# Recognition of a cyanobacterial XRE regulator by an antibody Fv

The target was an XRE family transcriptional regulator from Cyanophyceae, or possibly one domain of it.

Target sequence: MELDEFLRHWDVSREELAFICDCSLTTVNHWFSQGVDQRIPSEKHKQRLALAHHIWTAIQTEPEYLQKLRDVYYQKRRRNPAK

The site joined an N-terminal stretch, roughly D4 to E16, with helix and loop residues between H53 and Y74. It mixed charged side chains with aromatic and aliphatic ones.

Starting Fv: VH: QVQLQQSDAELVKPGASVKISCKASGYGFLLRRMHWVKQKPEQGLEWIGYIRPRYGTAKYNEKFKGKATLTADKSSSTAYMQLNSLTSEDSAVYFCKMHPQEYWGQGTTLTVSS VL: DIVMTQSQKFMSTSLGNRVSVTCKASQNVGKFLAWFQQKPGQSPKTLIYSATTRASGVPDRFTGSGSGTDFTLTINNVQSEDLAEYFCQQSYSYPLTFGGGTKLEIK

The two are predicted to dock like this:
């Protein structure tokens, strides 16, 4: 799945993309750079995006590691009591 | 699998405001955008805008800026659309829709009559 | 804004026949196109998204084809429950826009 298509479907952070694609945040940041620093996802990265999309669309129960990833990022950034 | 449950039909007078709710069941409310769509028989389907529940930010069709206000409550997995200064042109069926599988709510009929 | 045109407002067919519903975009929308089915008094139901991907639970007799500007929803072996209105929608750019609809009647 192309990155553009994936991001039209899902609101994910760059850190979440790095986890999904099994790569560094630096690698993900290059996907969003302009000019000569811009890189595109590899076929391996695109396969991992397709897998995440399939999991979130096709099965009733999200795998534990994706649930934990979402919960950790959500809880760290949006959790009370400060909210 | 996601299900979207909308609030009941509304009958209101011109000049009033209404707030329509759309509750999502299932997971992924914060991963998705909630879209709102207006349906009138003469004008077909019109996209009103979306809310990003994760960030609390909305995007509007220019035609509906000032008419519609989109919000979300993360803790209840519920999106809201407020329609202001109602006229007979606002009488329609309103749907919430959740991307990417394009799940649709059952619709909320709004009737604006004097 | 991208205009989505469904040139046929009404179509009539017989049970078991094949029908094709067409949708034309005023600009290239790639594969960012969905097809919906709507029966009177009901919400729309998604048949196809990403131009060619069948939504979960949609029978194999529904197929989507095309990319860019010209799109087709094909219904093979038309059944009585296929009596409905069919809409296309582009999701390439905002505002999202819909076709005017095609009402399928079975004689």
């Amino acid at each position: 799945m192309e990155l553009d298509e994936f991001l039209r479907h899902w609101d994910v952070s760059r850190e979440e993309l790095a986890f999904i694609c099994d790569c560094s945040l630096t690698t993900v940041n290059h996907w969003f750079s302009q000019g000569v620093d811009q890189r595109i996802p590899s076929e391996k990265h695109k396969q991992r995006l397709a897998l995440a999309h399939h999991i979130w669309t096709a099965i009733q129960t999200e795998p534990e590691y994706l649930q934990k990833l979402r919960d950790v990022y959500y809880q760290k950034r949006r959790r009370n009591p400060a909210k | 699998q996601v299900q979207l449950q909308q609030s009941d039909a509304e009958l209101v007078k011109p000049g009033a405001s209404v707030k329509i709710s759309c509750k999502a069941s299932g997971y992924g409310f914060l991963l998705r955008r909630m879209h709102w769509v207006k349906q009138k028989p003469e004008q077909g389907l019109e996209w009103i805008g979306y809310i990003r529940p994760r960030y609390g930010t909305a995007k509007y069709n220019e035609k509906f800026k000032g008419k519609a206000t989109l919000t979300a409550d993360k803790s209840s997995s519920t999106a809201y659309m407020q329609l202001n200064s109602l006229t007979s042109e606002d009488s329609a069926v309103y749907f919430c829709k959740m991307h990417p599988q394009e799940y649709w709510g059952q619709g909320t009929t709004l009737t604006v009559s004097s | 804004d991208i205009v989505m045109t469904q040139s046929q407002k009404f179509m009539s067919t017989s049970l078991g026949n094949r029908v094709s519903v067409t949708c034309k975009a005023s600009q290239n929308v790639g594969k960012f196109l969905a097809w919906f089915q709507q029966k009177p008094g009901q919400s729309p139901k998604t048949l196809i998204y990403s131009a060619t991907t069948r939504a979960s639970g949609v029978p194999d007799r529904f197929t989507g084809s095309g990319s860019g500007t010209d799109f087709t929803l094909t219904i093979n072996n038309v059944q009585s429950e296929d009596l409905a209105e069919y809409f296309c929608q582009q999701s390439y750019s905002y505002p999202l826009t819909f076709g005017g609809g095609t009402k399928l009647e079975i004689k």

Heavy and light chain residues carry the prefixes H: and L:, and target residues carry none. Numbering runs sequentially along each chain. All structures and effects on binding came from computer prediction, and none was measured. Each trial altered the best design so far, called the reference, which was initially the starting Fv.

## Trial 1: H:R54Y/H:Y55H

In CDR-H2, H:R54 formed a salt bridge with E16 and a hydrogen bond to the D11 backbone, while H:Y55 lay against D11. Replacing both was expected to hurt binding. The variant could not be placed reliably, but losing a positive charge beside two acids was a plausible cause.

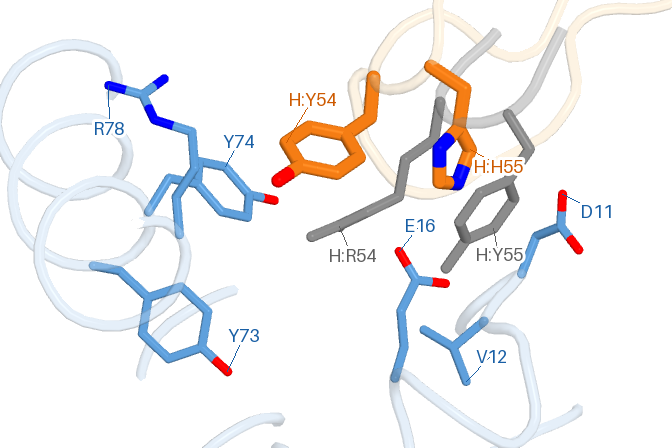
H:R54Y/H:Y55H near D11, E16 and Y73, with old side chains gray, new ones orange and target residues blue. Dashes in these pictures mark polar contacts in a single prediction; the description keeps to bonds found in a majority of the models.

## Trial 2: H:L30T/L:S93D

H:L30, in CDR-H1, only grazed D11 and Y74, and L:S93, in CDR-L3, had no lasting contact. The pair was expected to make little difference and was not kept. No dependable pose emerged, though neither old residue appeared to have much to lose.

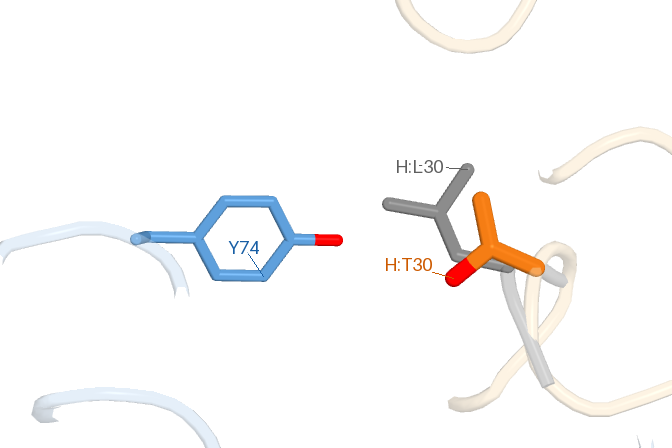
H:L30T beside Y74.

## Trial 3: L:F32W/L:S50A

L:F32, in CDR-L1, rested against E5 and R8, and L:S50, in CDR-L2, brushed H9. Predicted binding stayed about level, so the reference stood. The new contacts were uncertain, but tryptophan may have preserved what the smaller ring supplied.

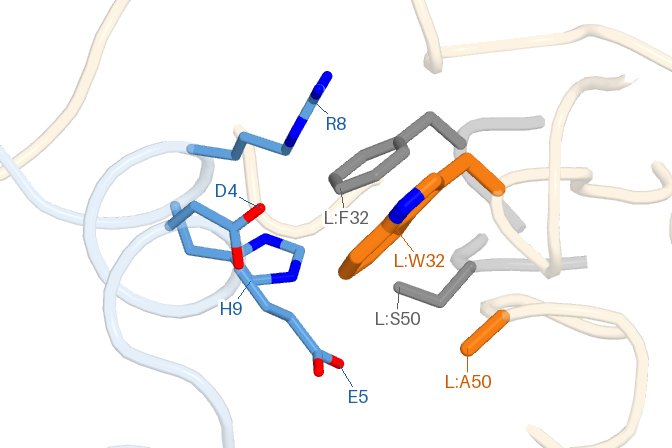
L:F32W/L:S50A with D4, E5, R8 and H9.

## Trial 4: H:R54V

This change alone removed the arginine that linked E16 and the D11 backbone. It was expected to hurt. Although the pose was unresolved, valine has neither the reach nor the charge for those bonds, which suggested that the loss of arginine had also mattered in trial 1.

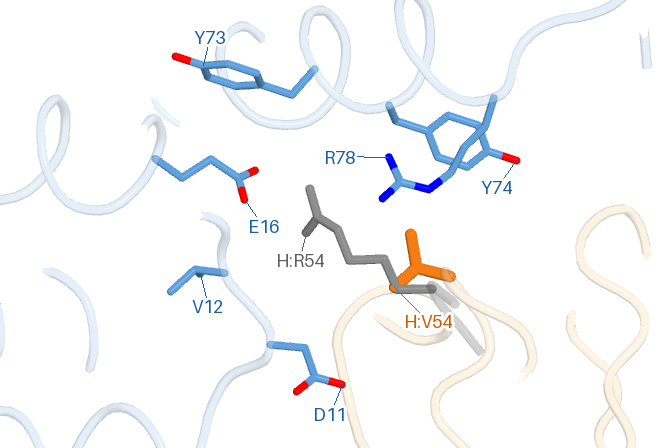
H:R54V, laid onto the earlier design's pose, near D11, E16 and Y73.

## Trial 5: H:P100N/L:F32D

H:P100, in CDR-H3, nestled against H9 and W10, while L:F32 covered E5 and R8. The two changes were expected to weaken binding, and no trustworthy pose was found. Both traded a ring for a small polar group, and the aspartate may also have repelled E5.

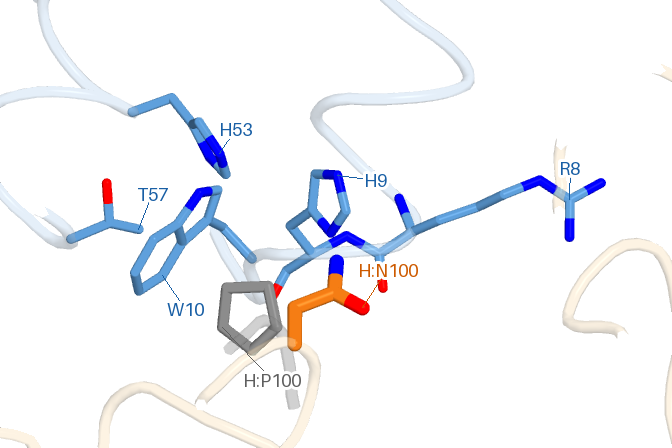
H:P100N, laid onto the earlier design's pose, near H9, W10 and H53.

## Trial 6: H:Y27W

H:Y27, in CDR-H1, touched W56 and E62. Tryptophan here was expected to help greatly, and the variant became the reference. It spread across W56, the I59–P63 loop and L66, and hydrogen bonded to the I59 backbone. The broader indole ring probably covered this surface more fully than tyrosine could.

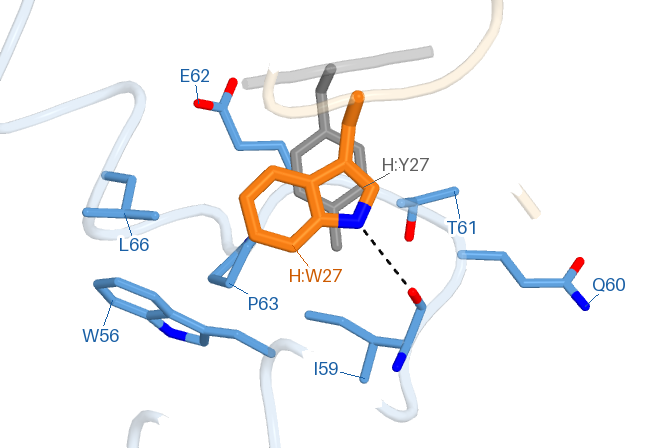
H:Y27W against W56, the I59–P63 loop and L66.

## Trial 7: H:L30P/L:S91Y

H:L30 skimmed D11, and L:S91, in CDR-L3, bonded to R8 through its backbone. Together the changes were expected to hurt. The tyrosine kept that bond and leaned on R8, whereas the proline made no persistent contact. The contacts did not readily explain the loss, though proline may have strained CDR-H1.

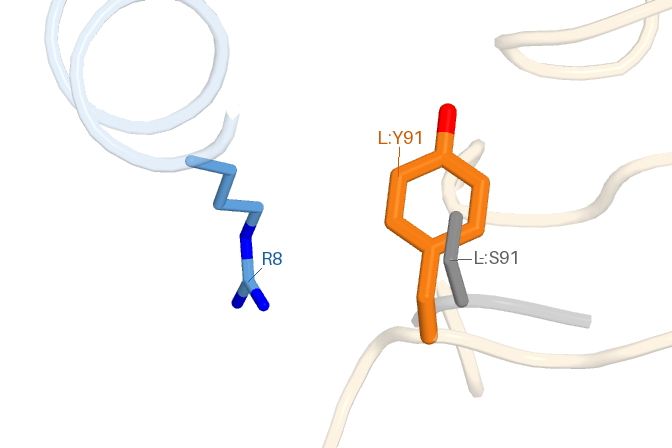
L:S91Y beside R8.

## Trial 8: H:L31Y/L:G30R/L:Y92W

H:L31, in CDR-H1, met W10 and shared a backbone hydrogen bond with D11. L:G30, in CDR-L1, had no regular partner, and the backbone of L:Y92, in CDR-L3, bonded to R8. The combination was expected to help, and all three changes were carried forward.

Both backbone bonds survived. H:Y31 reached L66 and hydrogen bonded to R70, L:W92 settled against R8, and L:R30 found no stable contact. Either new aromatic residue could have contributed.

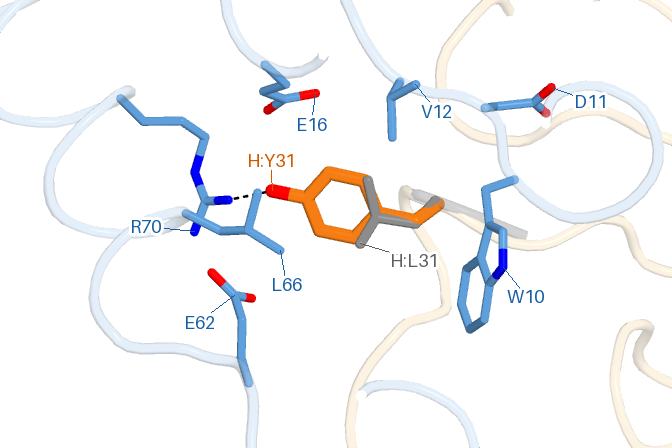
H:L31Y among W10, D11, L66 and R70.

## Trial 9: H:R33L/H:Q101I/L:K31R

H:R33, in CDR-H1, paired with D11 and bonded to the L7 backbone. H:Q101, in CDR-H3, bonded to the T57 backbone, and L:K31, in CDR-L1, paired with E5. Predicted binding declined. The leucine merely touched D11, and the other two new residues held no contact. The lost polar bonds probably mattered, but their shares could not be separated.

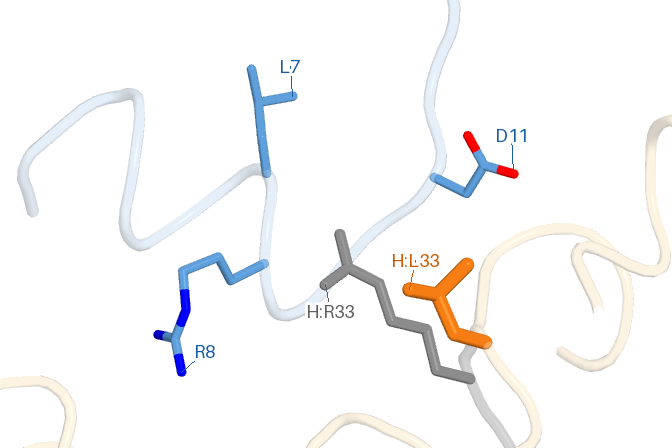
H:R33L with L7, R8 and D11.

## Trial 10: H:Y31F

H:Y31 lay against L66 and bonded to R70 and the D11 backbone. Removing just its hydroxyl was expected to hurt. Phenylalanine kept the backbone bond and touched W10, E62 and L66, but lost the bond to R70. Ring contact alone apparently could not replace that polar link.

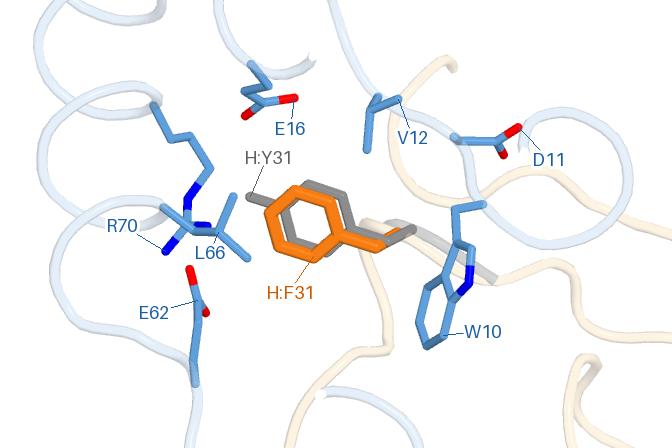
H:Y31F among W10, D11, E62, L66 and R70.

## Trial 11: H:W27Y/H:Y55R/L:W92F

H:W27 spanned the surface from W56 to L66, H:Y55 adjoined D11, and L:W92 lay along R8. This set was expected to hurt badly. H:Y27 touched only T61 and E62, and L:F92 retained only the backbone bond to R8. H:R55 gained a salt bridge to D11 while H:R33 lost its own, so the arginines may have competed for one partner.

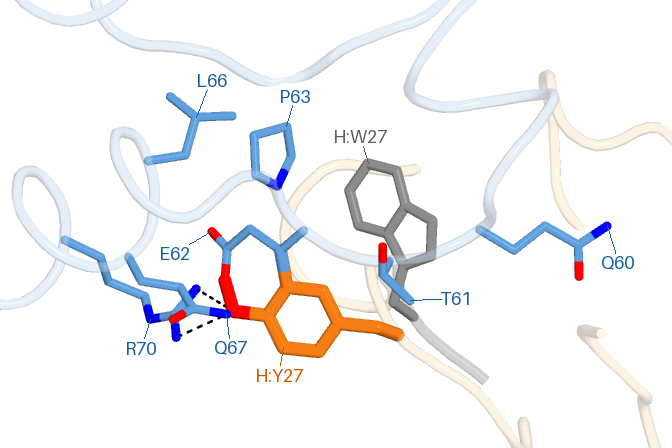
H:W27Y near T61, E62, P63 and L66.

## Trial 12: H:W27Y

Here the tryptophan covering W56, the I59–P63 loop and L66 was reverted on its own. A large loss of binding was predicted. Tyrosine reached only E62, and H:Y31 lost its hold on L66 and R70. The indole thus seemed to support its neighbor's placement too, and its removal could have explained much of trial 11.

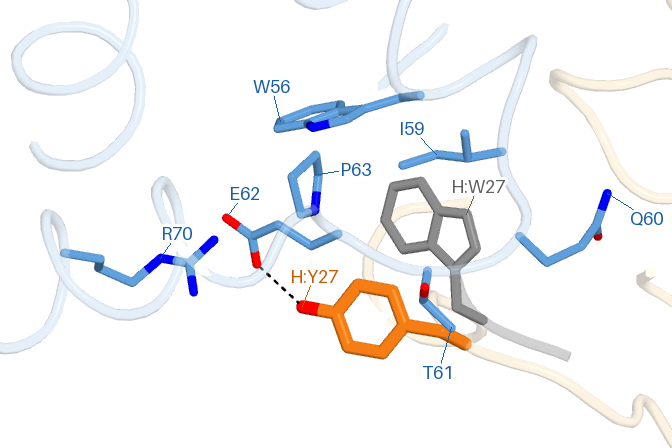
H:W27Y near W56, I59, E62 and R70.

## Trial 13: H:Y31L/L:S50A

H:Y31 engaged D11, L66 and R70, while L:S50 lay at the fringe of E5. These changes were expected to hurt. Leucine kept the D11 backbone bond but touched W10 and V12 instead of L66 and R70. Alanine had no lasting contact, and the L:K31 salt bridge to E5 disappeared. Given trial 10, losing tyrosine was the likelier cause.

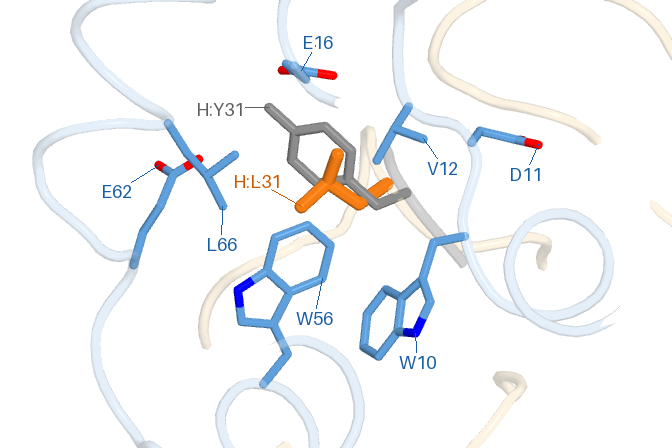
H:Y31L among W10, D11, V12 and L66.

## Trial 14: H:W27Y/H:Y31L/H:H99Q

H:W27 and H:Y31 jointly held the I59–P63 loop, L66 and R70. H:H99, in CDR-H3, bonded to H9 and the R8 backbone. Predicted binding fell sharply. H:Y27 retained much of the loop contact, but neither it nor H:L31 reached L66, and H:Q99 let go of H9. The two reversions probably carried much of the cost, leaving the glutamine's effect unclear.

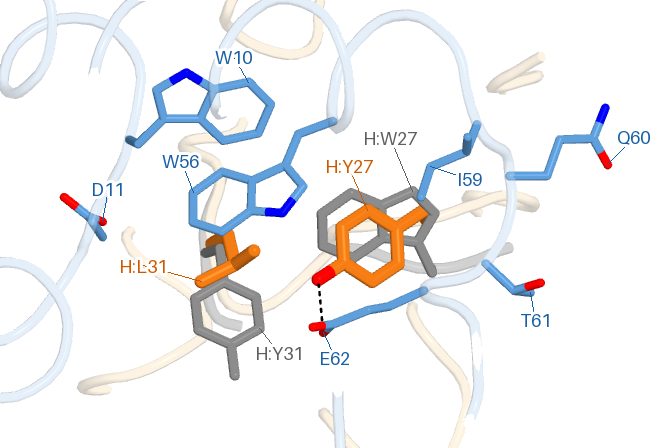
H:W27Y/H:Y31L with W10, D11, W56 and I59–E62.

## Trial 15: H:Y31Q

Glutamine replaced the tyrosine that touched L66 and bonded to R70. This too was expected to hurt. It kept the D11 backbone bond and met W10, but engaged neither L66 nor R70. Together with the phenylalanine result, this suggested that the position needed both the ring and its hydroxyl.

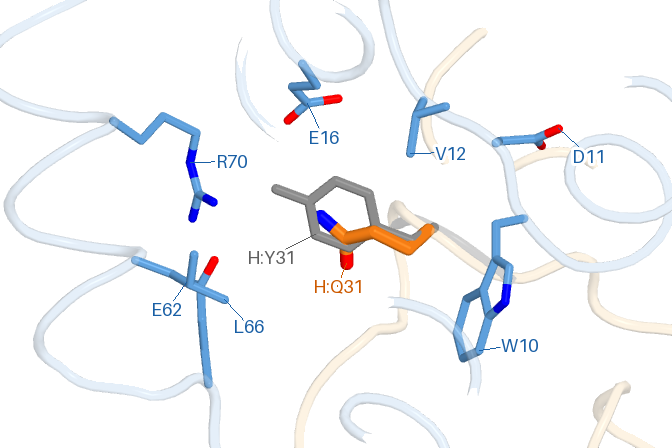
H:Y31Q among W10, D11, L66 and R70.

## Trial 16: H:L30E/L:L96E

In the reference, H:L30 rested against R70, while L:L96, in CDR-L3, had no steady partner. The two glutamates were expected to help, and both entered the reference. H:E30 formed a salt bridge with R70 and a hydrogen bond with Y74, and H:Y31 gained a bond to the L66 backbone. L:E96 stayed out of contact, making H:E30 the more plausible contributor, although it was not tested alone.

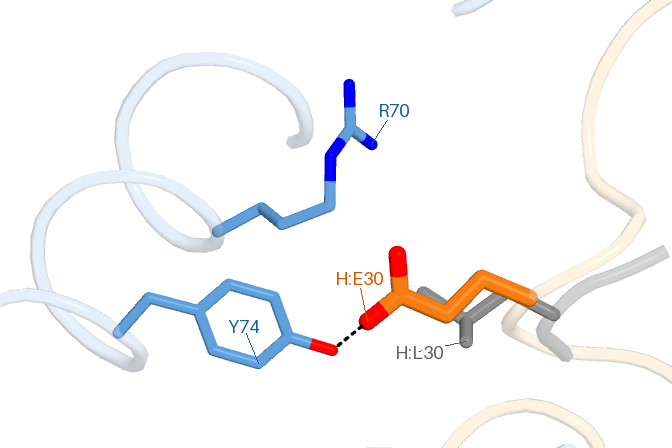
H:L30E with R70 and Y74.

## Trial 17: H:Y31E/H:R33N/L:Y49L

H:Y31 linked D11, L66 and R70. H:R33 paired with D11 and bonded to the L7 backbone, though it sat near the like charge of R8. The framework residue L:Y49 touched T57. Changing all three was expected to hurt severely, and no reliable pose resulted. Adding an acid near D11 while removing one of its positive partners may have compounded the loss of both rings.

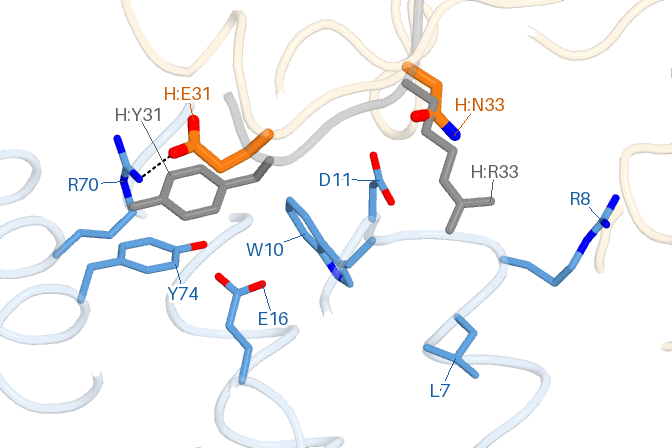
H:Y31E/H:R33N near L7, R8, D11 and R70.

## Trial 18: H:E30K/H:R54H/H:H99S

H:E30 bonded to R70 and Y74, H:R54 engaged D11, E16 and Y73, and H:H99 bonded to H9. The replacements were expected to hurt. Lysine only brushed D11 and E16, histidine simply touched D11, and serine scarcely reached H9. The loss of both salt bridges was a likely cause, with lysine probably ill suited to the positive R70.

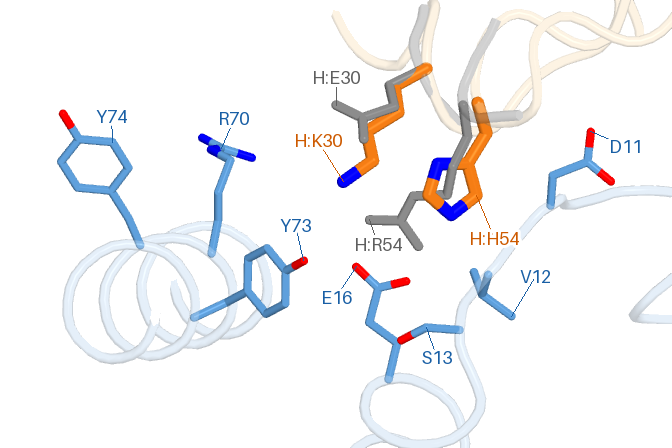
H:R54H/H:E30K with D11, E16, R70, Y73 and Y74.

## The resulting design

The best design came from trial 16 and carried H:Y27W/H:L30E/H:L31Y/L:G30R/L:Y92W/L:L96E. It was predicted to bind far better than the start, with a confidently modelled interface in which L:R30 also formed salt bridges with D4 and E5.

Final Fv: VH: QVQLQQSDAELVKPGASVKISCKASGWGFEYRRMHWVKQKPEQGLEWIGYIRPRYGTAKYNEKFKGKATLTADKSSSTAYMQLNSLTSEDSAVYFCKMHPQEYWGQGTTLTVSS VL: DIVMTQSQKFMSTSLGNRVSVTCKASQNVRKFLAWFQQKPGQSPKTLIYSATTRASGVPDRFTGSGSGTDFTLTINNVQSEDLAEYFCQQSWSYPETFGGGTKLEIK

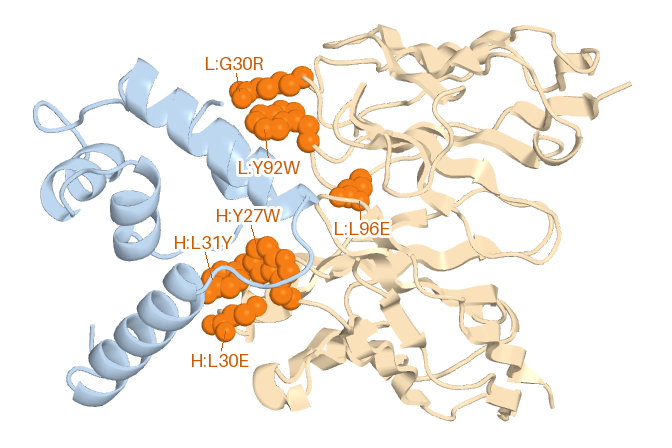
The whole final complex, with the target pale blue, the binder pale orange and side chains that differ from the start as orange spheres.

## What the target wanted from a binder

The predictions most strongly favored tryptophan at H:27, covering W56, the I59–P63 loop and L66. They also favored tyrosine at H:31, with its ring against L66 and its hydroxyl available to R70, and arginine at H:54, facing E16 and the D11 backbone.

Evidence from combined changes was less direct. It favored glutamate at H:30 for R70 and Y74, arginine at H:33 for D11, and histidine and proline at H:99 and H:100 for H9 and W10. It was also consistent with keeping H:Q101 beside T57 and aromatic residues at L:32 and L:92 beside E5 and R8.

The predictions argued against returning H:27 to tyrosine, putting phenylalanine, leucine or glutamine at H:31, and removing the positive charges around D11 and E16. Overall, they favored broad aromatic contact secured by well-placed hydrogen bonds and complementary charges.